Shaping a nanobody to a cupin domain

An arginine on a strand, near two histidines and an aspartate, marks this site on a Cupin_2 domain-containing protein from Hyphomicrobiales. The binder is a nanobody, numbered sequentially rather than by an antibody scheme. All structures and binding outcomes here are computed predictions, not measurements.

Target: MPQFGRDDPSYDIADLRDYDLPPEAPALAQGLFRFNGINLRHCVIENGATDWLRHVDSDALFQVLDGELLVDLRLPDDAGIRNIVVKAGQVISIHAGVEHRTYSHGRAVLLVMDALAA

Starting nanobody: QVQLVETGGGSVQAGDSLTLSCAASERISYINILGWYRQVPGKEREPVAALNQGIKRTNYADSVEGRFTISRDNAKNTMYLRMSSLKPEDTAVYYCAAERVLIFGPPKDYWGQGTQVTVSS

The two are predicted to dock like this:
């Protein structure tokens, strides 16, 4: 999709407090910027989970700004599921090809980054 | 899959007004960018107006600013382009478009099939 030029040639800015997606749709996110090939997204999850997801061509990085993010990793060779708690102030990088899902038991505020091409 | 259907195109005279509608198959409040684009034969499709709902910005091409207004009605799942003070150079096929962003993966773009707007002198 052809993009408009920047509003200001020197910078882009977004206010993360302006989130208005429904929390019952935890796979949705607000796209903020594409910067140096990185897709930057903002997501708020409240008492919900994504489906299992996997990217073969990019790591996925989650920065927890508030609350806690729960991450399940599906281990290779039927070794089971690894459960990880990512607390506010922590960042997790899920390596390319690793099947995962993310969820919360309350409100979690995230920045999410990957380098996947459109 | 987001399906988009444009209506409201037609032939008008220079100076007239026309409103295009774009009905979406899913809630438009879930869409990261809603936009209108236009294409003249032999040229590339160009952006006309967009609602960037991710960063809360509304953009217009310089050539239409002050004359065109993009808007939405969430209850009707419909986006609009109100075009006033139309000029012959506004003649084009107009497309509505949507960018859907998920927590993961590349943004996905969806396009309508287009509607012709013709402005005569």
């Amino acid at each position: 999709m052809p993009q408009f030029g920047r509003d200001d040639p020197s910078y882009d800015i977004a206010d993360l407090r302006d989130y208005d997606l429904p929390p019952e749709a935890p796979a949705l996110a607000q796209g903020l910027f594409r910067f140096n090939g990185i897709n930057l997204r903002h997501c708020v999850i409240e008492n919900g989970a994504t489906d299992w997801l996997r990217h073969v061509d990019s790591d996925a990085l989650f920065q927890v700004l508030d609350g806690e993010l729960l991450v399940d990793l599906r281990l290779p060779d039927d070794a089971g599921i690894r459960n990880i708690v990512v607390k506010a102030g922590q960042v997790i990088s899920i390596h390319a090809g690793v099947e995962h899902r993310t969820y919360s038991h309350g409100r979690a505020v995230l920045l999410v980054m990957d380098a996947l091409a459109a | 899959q987001v399906q988009l259907v444009e209506t409201g195109g037609g032939s008008v005279q220079a100076g007239d007004s026309l409103t295009l509608s774009c009905a979406a198959s899913e809630r438009i409040s879930y869409i990261n960018i809603l936009g209108w684009y236009r294409q003249v034969p032999g040229k590339e499709r160009e952006p006309v107006a967009a609602l960037n709902q991710g960063i809360k910005r509304t953009n217009y091409a310089d050539s239409v600013e002050g004359r065109f207004t993009i808007s939405r009605d969430n209850a009707k799942n419909t986006m609009y382009l109100r075009m006033s003070s139309l000029k012959p150079e506004d003649t084009a096929v107009y497309y509505c478009a949507a960018e859907r962003v998920l927590i993961f993966g590349p943004p996905k773009d969806y396009w309508g099939q287009g509607t012709q707007v013709t402005v005569s002198s």

The nanobody's CDR3 loop meets that arginine, target R41, while its framework covers the target's N-terminus. Every substitution is in the binder, and each design is compared with the incumbent, the best so far.

What does I33→S/R57→V do in CDR1 and CDR2?

Prediction: The design ranks far worse. Originally, I33 packs against target M1 and R57 forms a salt bridge with target D7. The pair removes a hydrophobic side chain and a positive charge, but the model cannot place the binder confidently, and neither substitution can be singled out.

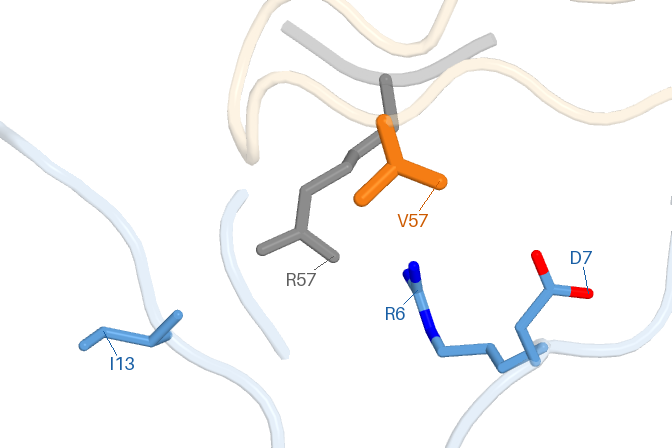
R57→V near target R6, D7 and I13, with the old side chain gray, the new one orange and target residues blue. Here and below, any dashes link polar atoms that lie close in one sampled model; some don't hold up in repeat predictions, and the text doesn't count them.

How does Q53→N/F104→Y fare in CDR2 and CDR3?

Prediction: The modelled interface improves, and this becomes the incumbent. Q53 only grazes target Q30, whereas the shorter N53 hydrogen-bonds to target D20. F104 lies against target L53, H55, F62 and H100, of which Y104 keeps L53 in this model. The new hydrogen bond may help, though the substitutions are not tested apart.

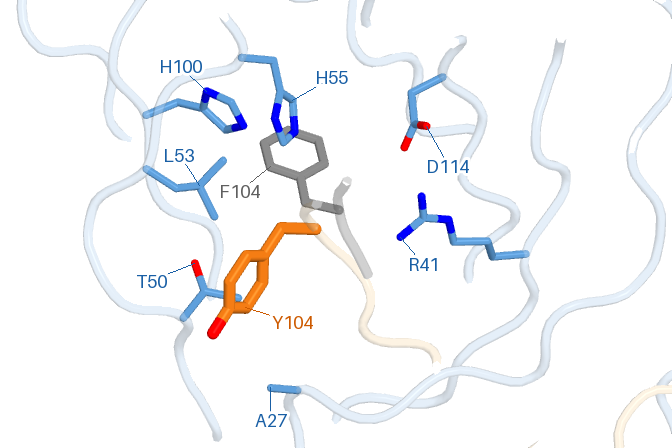
F104→Y among target R41, L53, H55 and H100.

What follows from A50→Y/I55→L, both in CDR2?

Prediction: The design ranks worse. Y50 keeps alanine's contact with target F4, adds a hydrogen bond to its backbone and reaches Q3. L55 holds target L32 and F33 but loses A14. Binder A97 and W111 lose contacts with target M1 and P2, so the bulky tyrosine may be displacing the N-terminus.

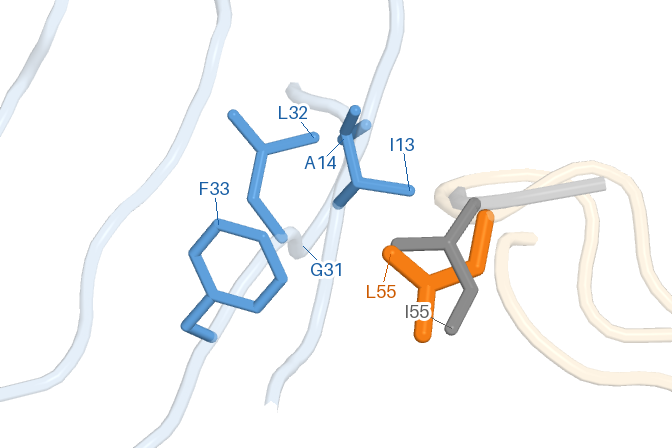
I55→L beside target A14, L32 and F33.

What if K56→P/P107→K changes CDR2 and CDR3?

Prediction: Predicted affinity decreases sharply. K56 packs against target D18 and pairs with D20, while P107 merely brushes the target. Neither replacement makes a lasting contact, and binder N53 loses its bond to D20. Giving up a lysine beside two aspartates is a plausible cost, as is altering the prolines of both loops.

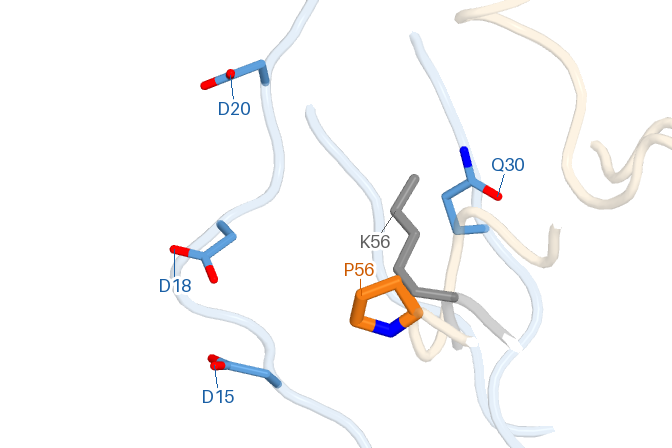
K56→P near target D15, D18 and D20.

And I33→V/A98→P, in CDR1 and at the base of CDR3?

Prediction: The design ranks much worse. In the incumbent, I33 rests on target M1 and A98 touches it lightly. Proline could disturb the strand leading into CDR3, but with no reliable pose that is conjecture.

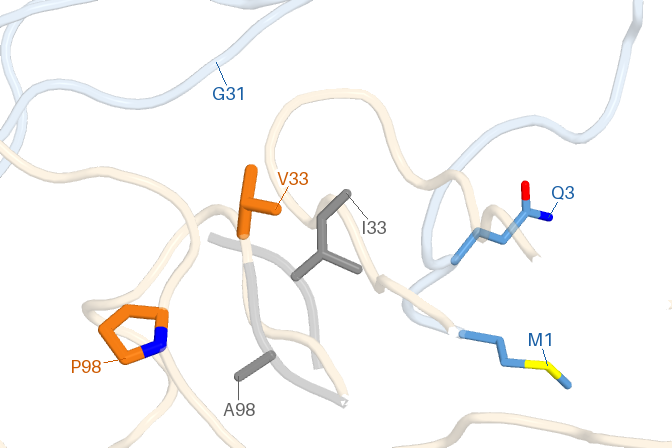
I33→V/A98→P near target M1, Q3 and G31.

What does L102→P do alone in CDR3?

Prediction: It is predicted to destabilize the complex. L102 packs against target A27 and L28, and its backbone hydrogen-bonds to R41. P102 only skims A29 and R41, while binder N53 and K56 both release target D20. In this setting, the rigid ring seems to shift the fit beyond its own loop.

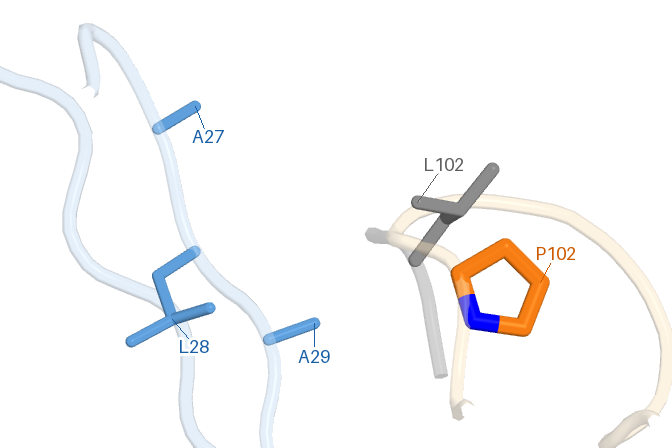
L102→P beside target A27, L28 and A29.

How does Y30→I/A50→I play out in CDR1 and CDR2?

Prediction: The modelled interface deteriorates. I30 meets target P22 and L28 as the tyrosine does, and I50 adds target Q3 to alanine's contact with F4. However, binder N53 and K56 lose their polar links to target D20, which the extra packing apparently cannot offset.

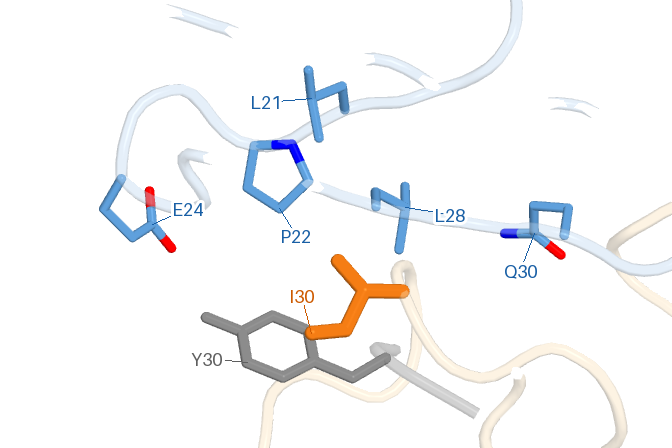
Y30→I near target L21, P22 and L28.

What is the effect of G105→R in CDR3?

Prediction: Predicted affinity falls steeply. The backbone hydrogen bond to target R41 survives, and the contacts do little to explain the drop. Glycine may permit a turn that other residues resist, and a bulky positive side chain is probably an awkward neighbor for R41.

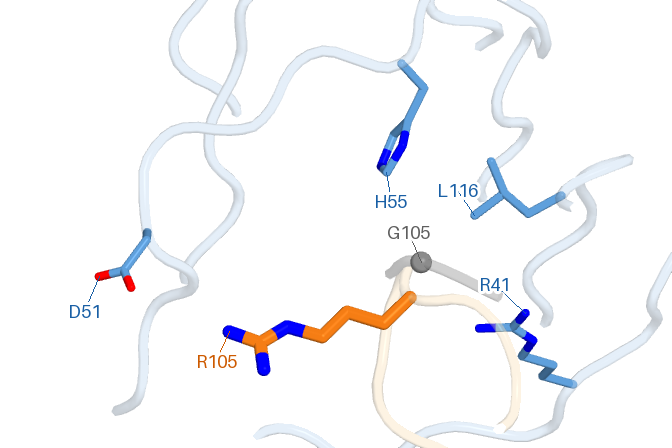
G105→R near target R41, D51, H55 and L116.

What about I33→D/G105→I, in CDR1 and CDR3?

Prediction: This ranks far worse, and no dependable pose emerges. A charge replaces the hydrophobic partner of target M1, and a branched side chain replaces the glycine bonded to target R41. Either could be responsible.

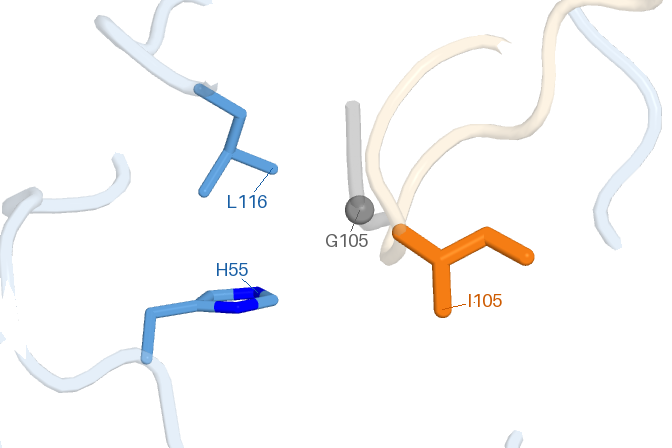
G105→I beside target H55 and L116.

How does Y30→R in CDR1 compare?

Prediction: The substitution is predicted to destabilize the complex greatly. Y30 covers target P22 and L28, but R30 retains only L28, and binder N53 loses its bond to target D20. A flat aromatic ring likely suits this nonpolar patch better than a flexible, charged chain.

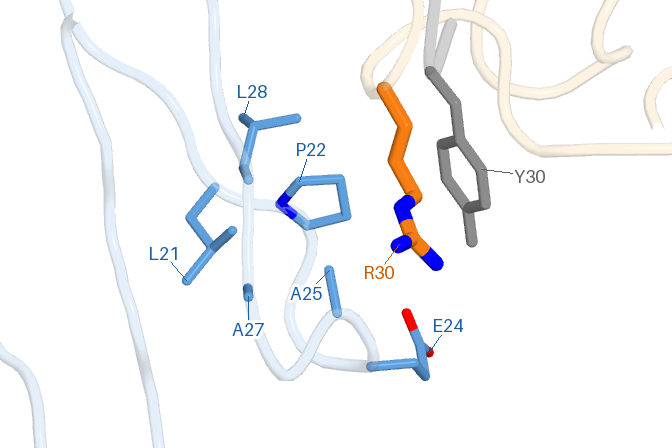
Y30→R near target P22, E24 and L28.

What comes of K56→G/L102→F in CDR2 and CDR3?

Prediction: The design ranks worse. G56 forfeits lysine's contacts with target D18 and D20. F102 keeps the backbone bond to target R41 but, despite its size, lacks leucine's packing against A27 and L28. Both losses may count.

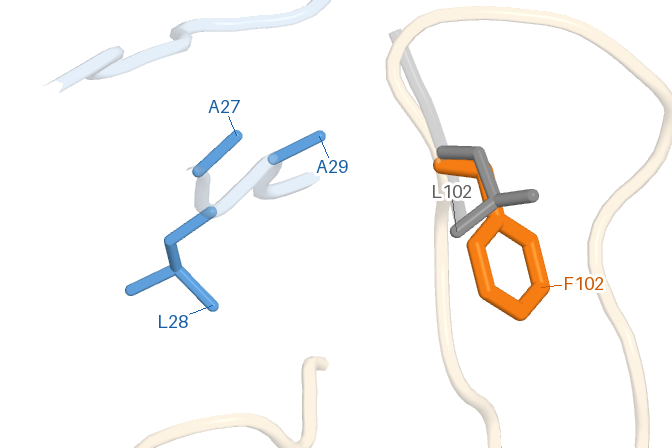
L102→F beside target A27, L28 and A29.

What happens with R100→L/L102→P, both in CDR3?

Prediction: Predicted affinity increases, giving a new incumbent. L100 takes over arginine's contact with target L28. P102 loses leucine's packing but keeps the backbone bond to target R41, and binder I103 trades target T50 for L28. Since L102→P alone ranks worse against the same incumbent, R100→L makes the difference here, perhaps by giving L28 a fully nonpolar partner.

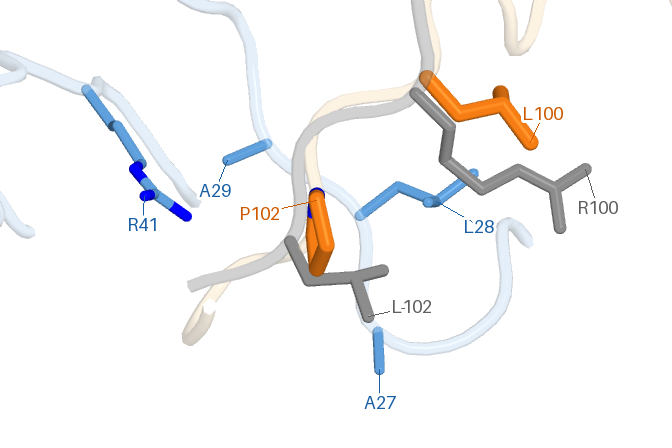
R100→L/L102→P near target A27, L28, A29 and R41.

Where does E99→D/P102→L in CDR3 lead?

Prediction: The modelled interface deteriorates badly. D99 packs against target M1, which E99 hardly reaches, and L102 preserves the backbone bond to R41. Yet binder Y30, I103 and P106 lose target A25, L28 and A117, respectively. Proline may suit the loop once L100 is present, or the shorter acid may be the problem.

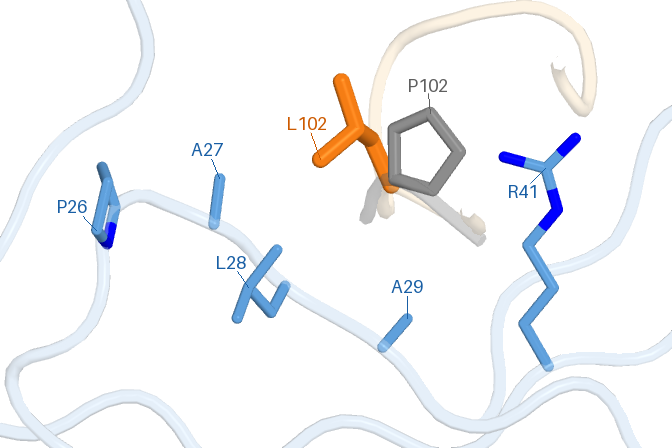
P102→L beside target A27, L28, A29 and R41.

What does S29→V bring to CDR1?

Prediction: The design ranks far worse. Serine lightly touches target L21 and P22, and valine packs against P22 more fully. Meanwhile, binder N53 and K56 lose target D20, and L100 loses L28. The branched side chain may nudge the binder away from more valuable contacts.

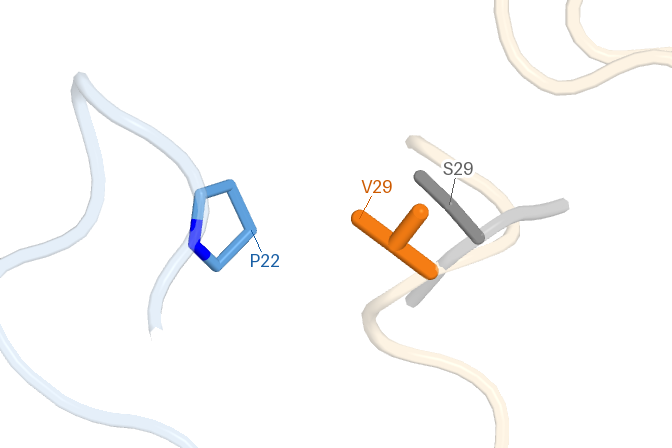
S29→V next to target P22.

How does Y104→T fare in CDR3?

Prediction: It is predicted to stabilize the complex and is carried forward. In the incumbent's model, Y104 lies against target L53, H55 and F62. T104 gives up L53, keeps the other two and hydrogen-bonds to H55. Binder G105 gains a backbone bond to target D114, and P107 settles against A118. A small hydroxyl-bearing residue seems to let the loop seat better in this partly polar pocket.

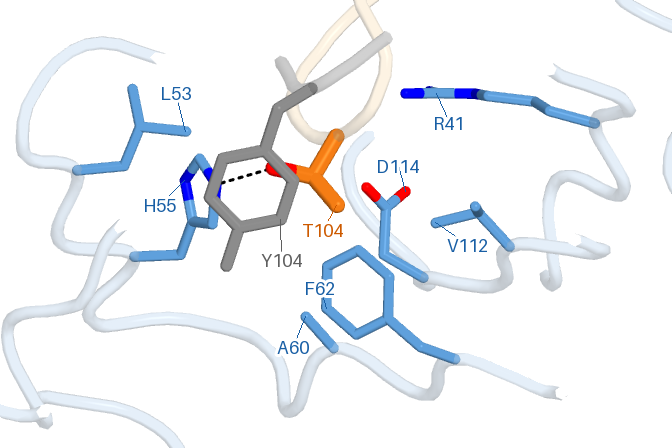
Y104→T among target L53, H55, F62 and D114.

And T104→S/P107→Y, in the same loop?

Prediction: The ranking is essentially unchanged, so the incumbent stays. S104 loses threonine's packing against target H55 and F62 but hydrogen-bonds to both H55 and D114. Y107 exchanges target A118 for R34, N39 and R41, and binder E99 gains a salt bridge with R34. Gains and losses may cancel.

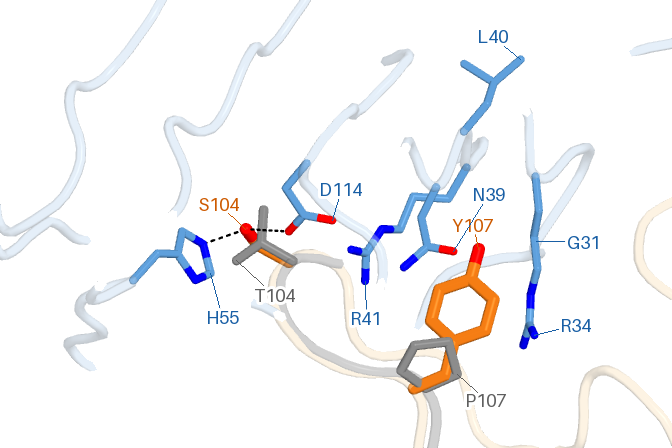
T104→S/P107→Y near target R34, N39, R41, H55 and D114.

What changes with I33→M/I55→V in CDR1 and CDR2?

Prediction: Predicted affinity stays about level, and the incumbent is retained. M33 still meets target M1, and V55 still meets L32, although binder V101 loses target G31. Both replacements remain hydrophobic, which probably explains the tolerance.

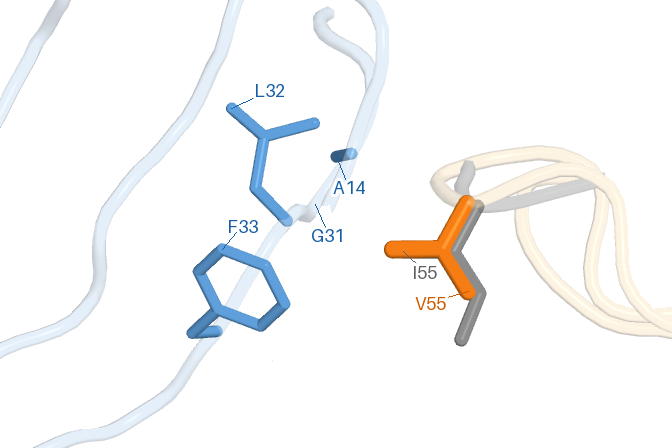
I55→V beside target A14, L32 and F33.

What results from N32→D/T104→F in CDR1 and CDR3?

Prediction: The design ranks far worse and cannot be placed with confidence. In the incumbent, N32 hydrogen-bonds to the backbone of target G31, and T104 to H55. Aspartate lacks asparagine's hydrogen-bond donor, and phenylalanine lacks the hydroxyl. The starting nanobody accommodates F104, which casts suspicion on D32 without isolating it.

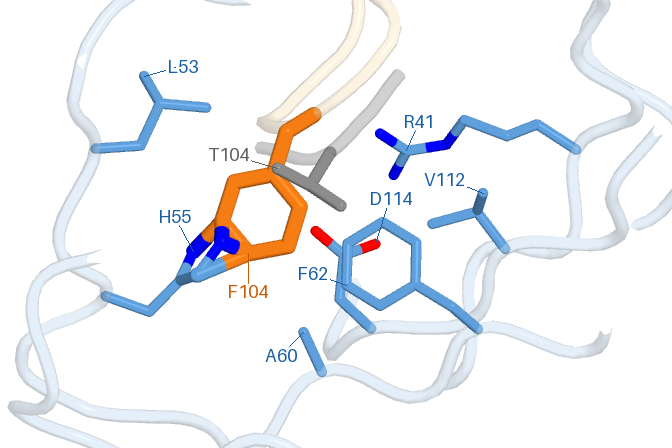
T104→F among target L53, H55, F62 and D114.

The best design overall carries Q53→N/R100→L/L102→P/F104→T. It ranks far better than the start, with a confidently predicted interface.

Final nanobody: QVQLVETGGGSVQAGDSLTLSCAASERISYINILGWYRQVPGKEREPVAALNNGIKRTNYADSVEGRFTISRDNAKNTMYLRMSSLKPEDTAVYYCAAELVPITGPPKDYWGQGTQVTVSS

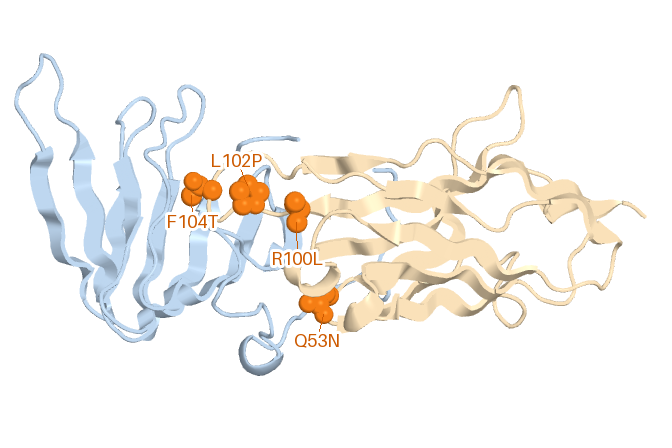
The final complex, with the target pale blue, the binder pale orange and side chains that differ from the start as orange spheres.

What, then, does this target want from a binder?

The predictions favor a CDR3 whose backbone hydrogen-bonds to target A27, A29, R41 and D114. Its side chains are nonpolar at binder L100, V101 and I103, with I103 reaching target C43, I45 and V112. Proline at 102 is favored only in the company of L100. Position 104 does best with a small hydroxyl-bearing residue facing target H55, followed by glycine at 105.

Around that core, the models favor an aromatic Y30 over target P22 and L28, a small S29, and N32 bonded to target G31. Binder N53 and a positive K56 hold target D20, while R57 pairs with D7. Hydrophobic residues at binder 33 and 55 meet target M1 and L32, and framework Y37, P47 and W111 cover the N-terminus.

The predictions argue against arginine at binder 30 or 105, valine at 29 and, less certainly, bulk at 50 or loss of the lysine at 56. Added packing is a poor trade in these models when it costs the polar links to target D20.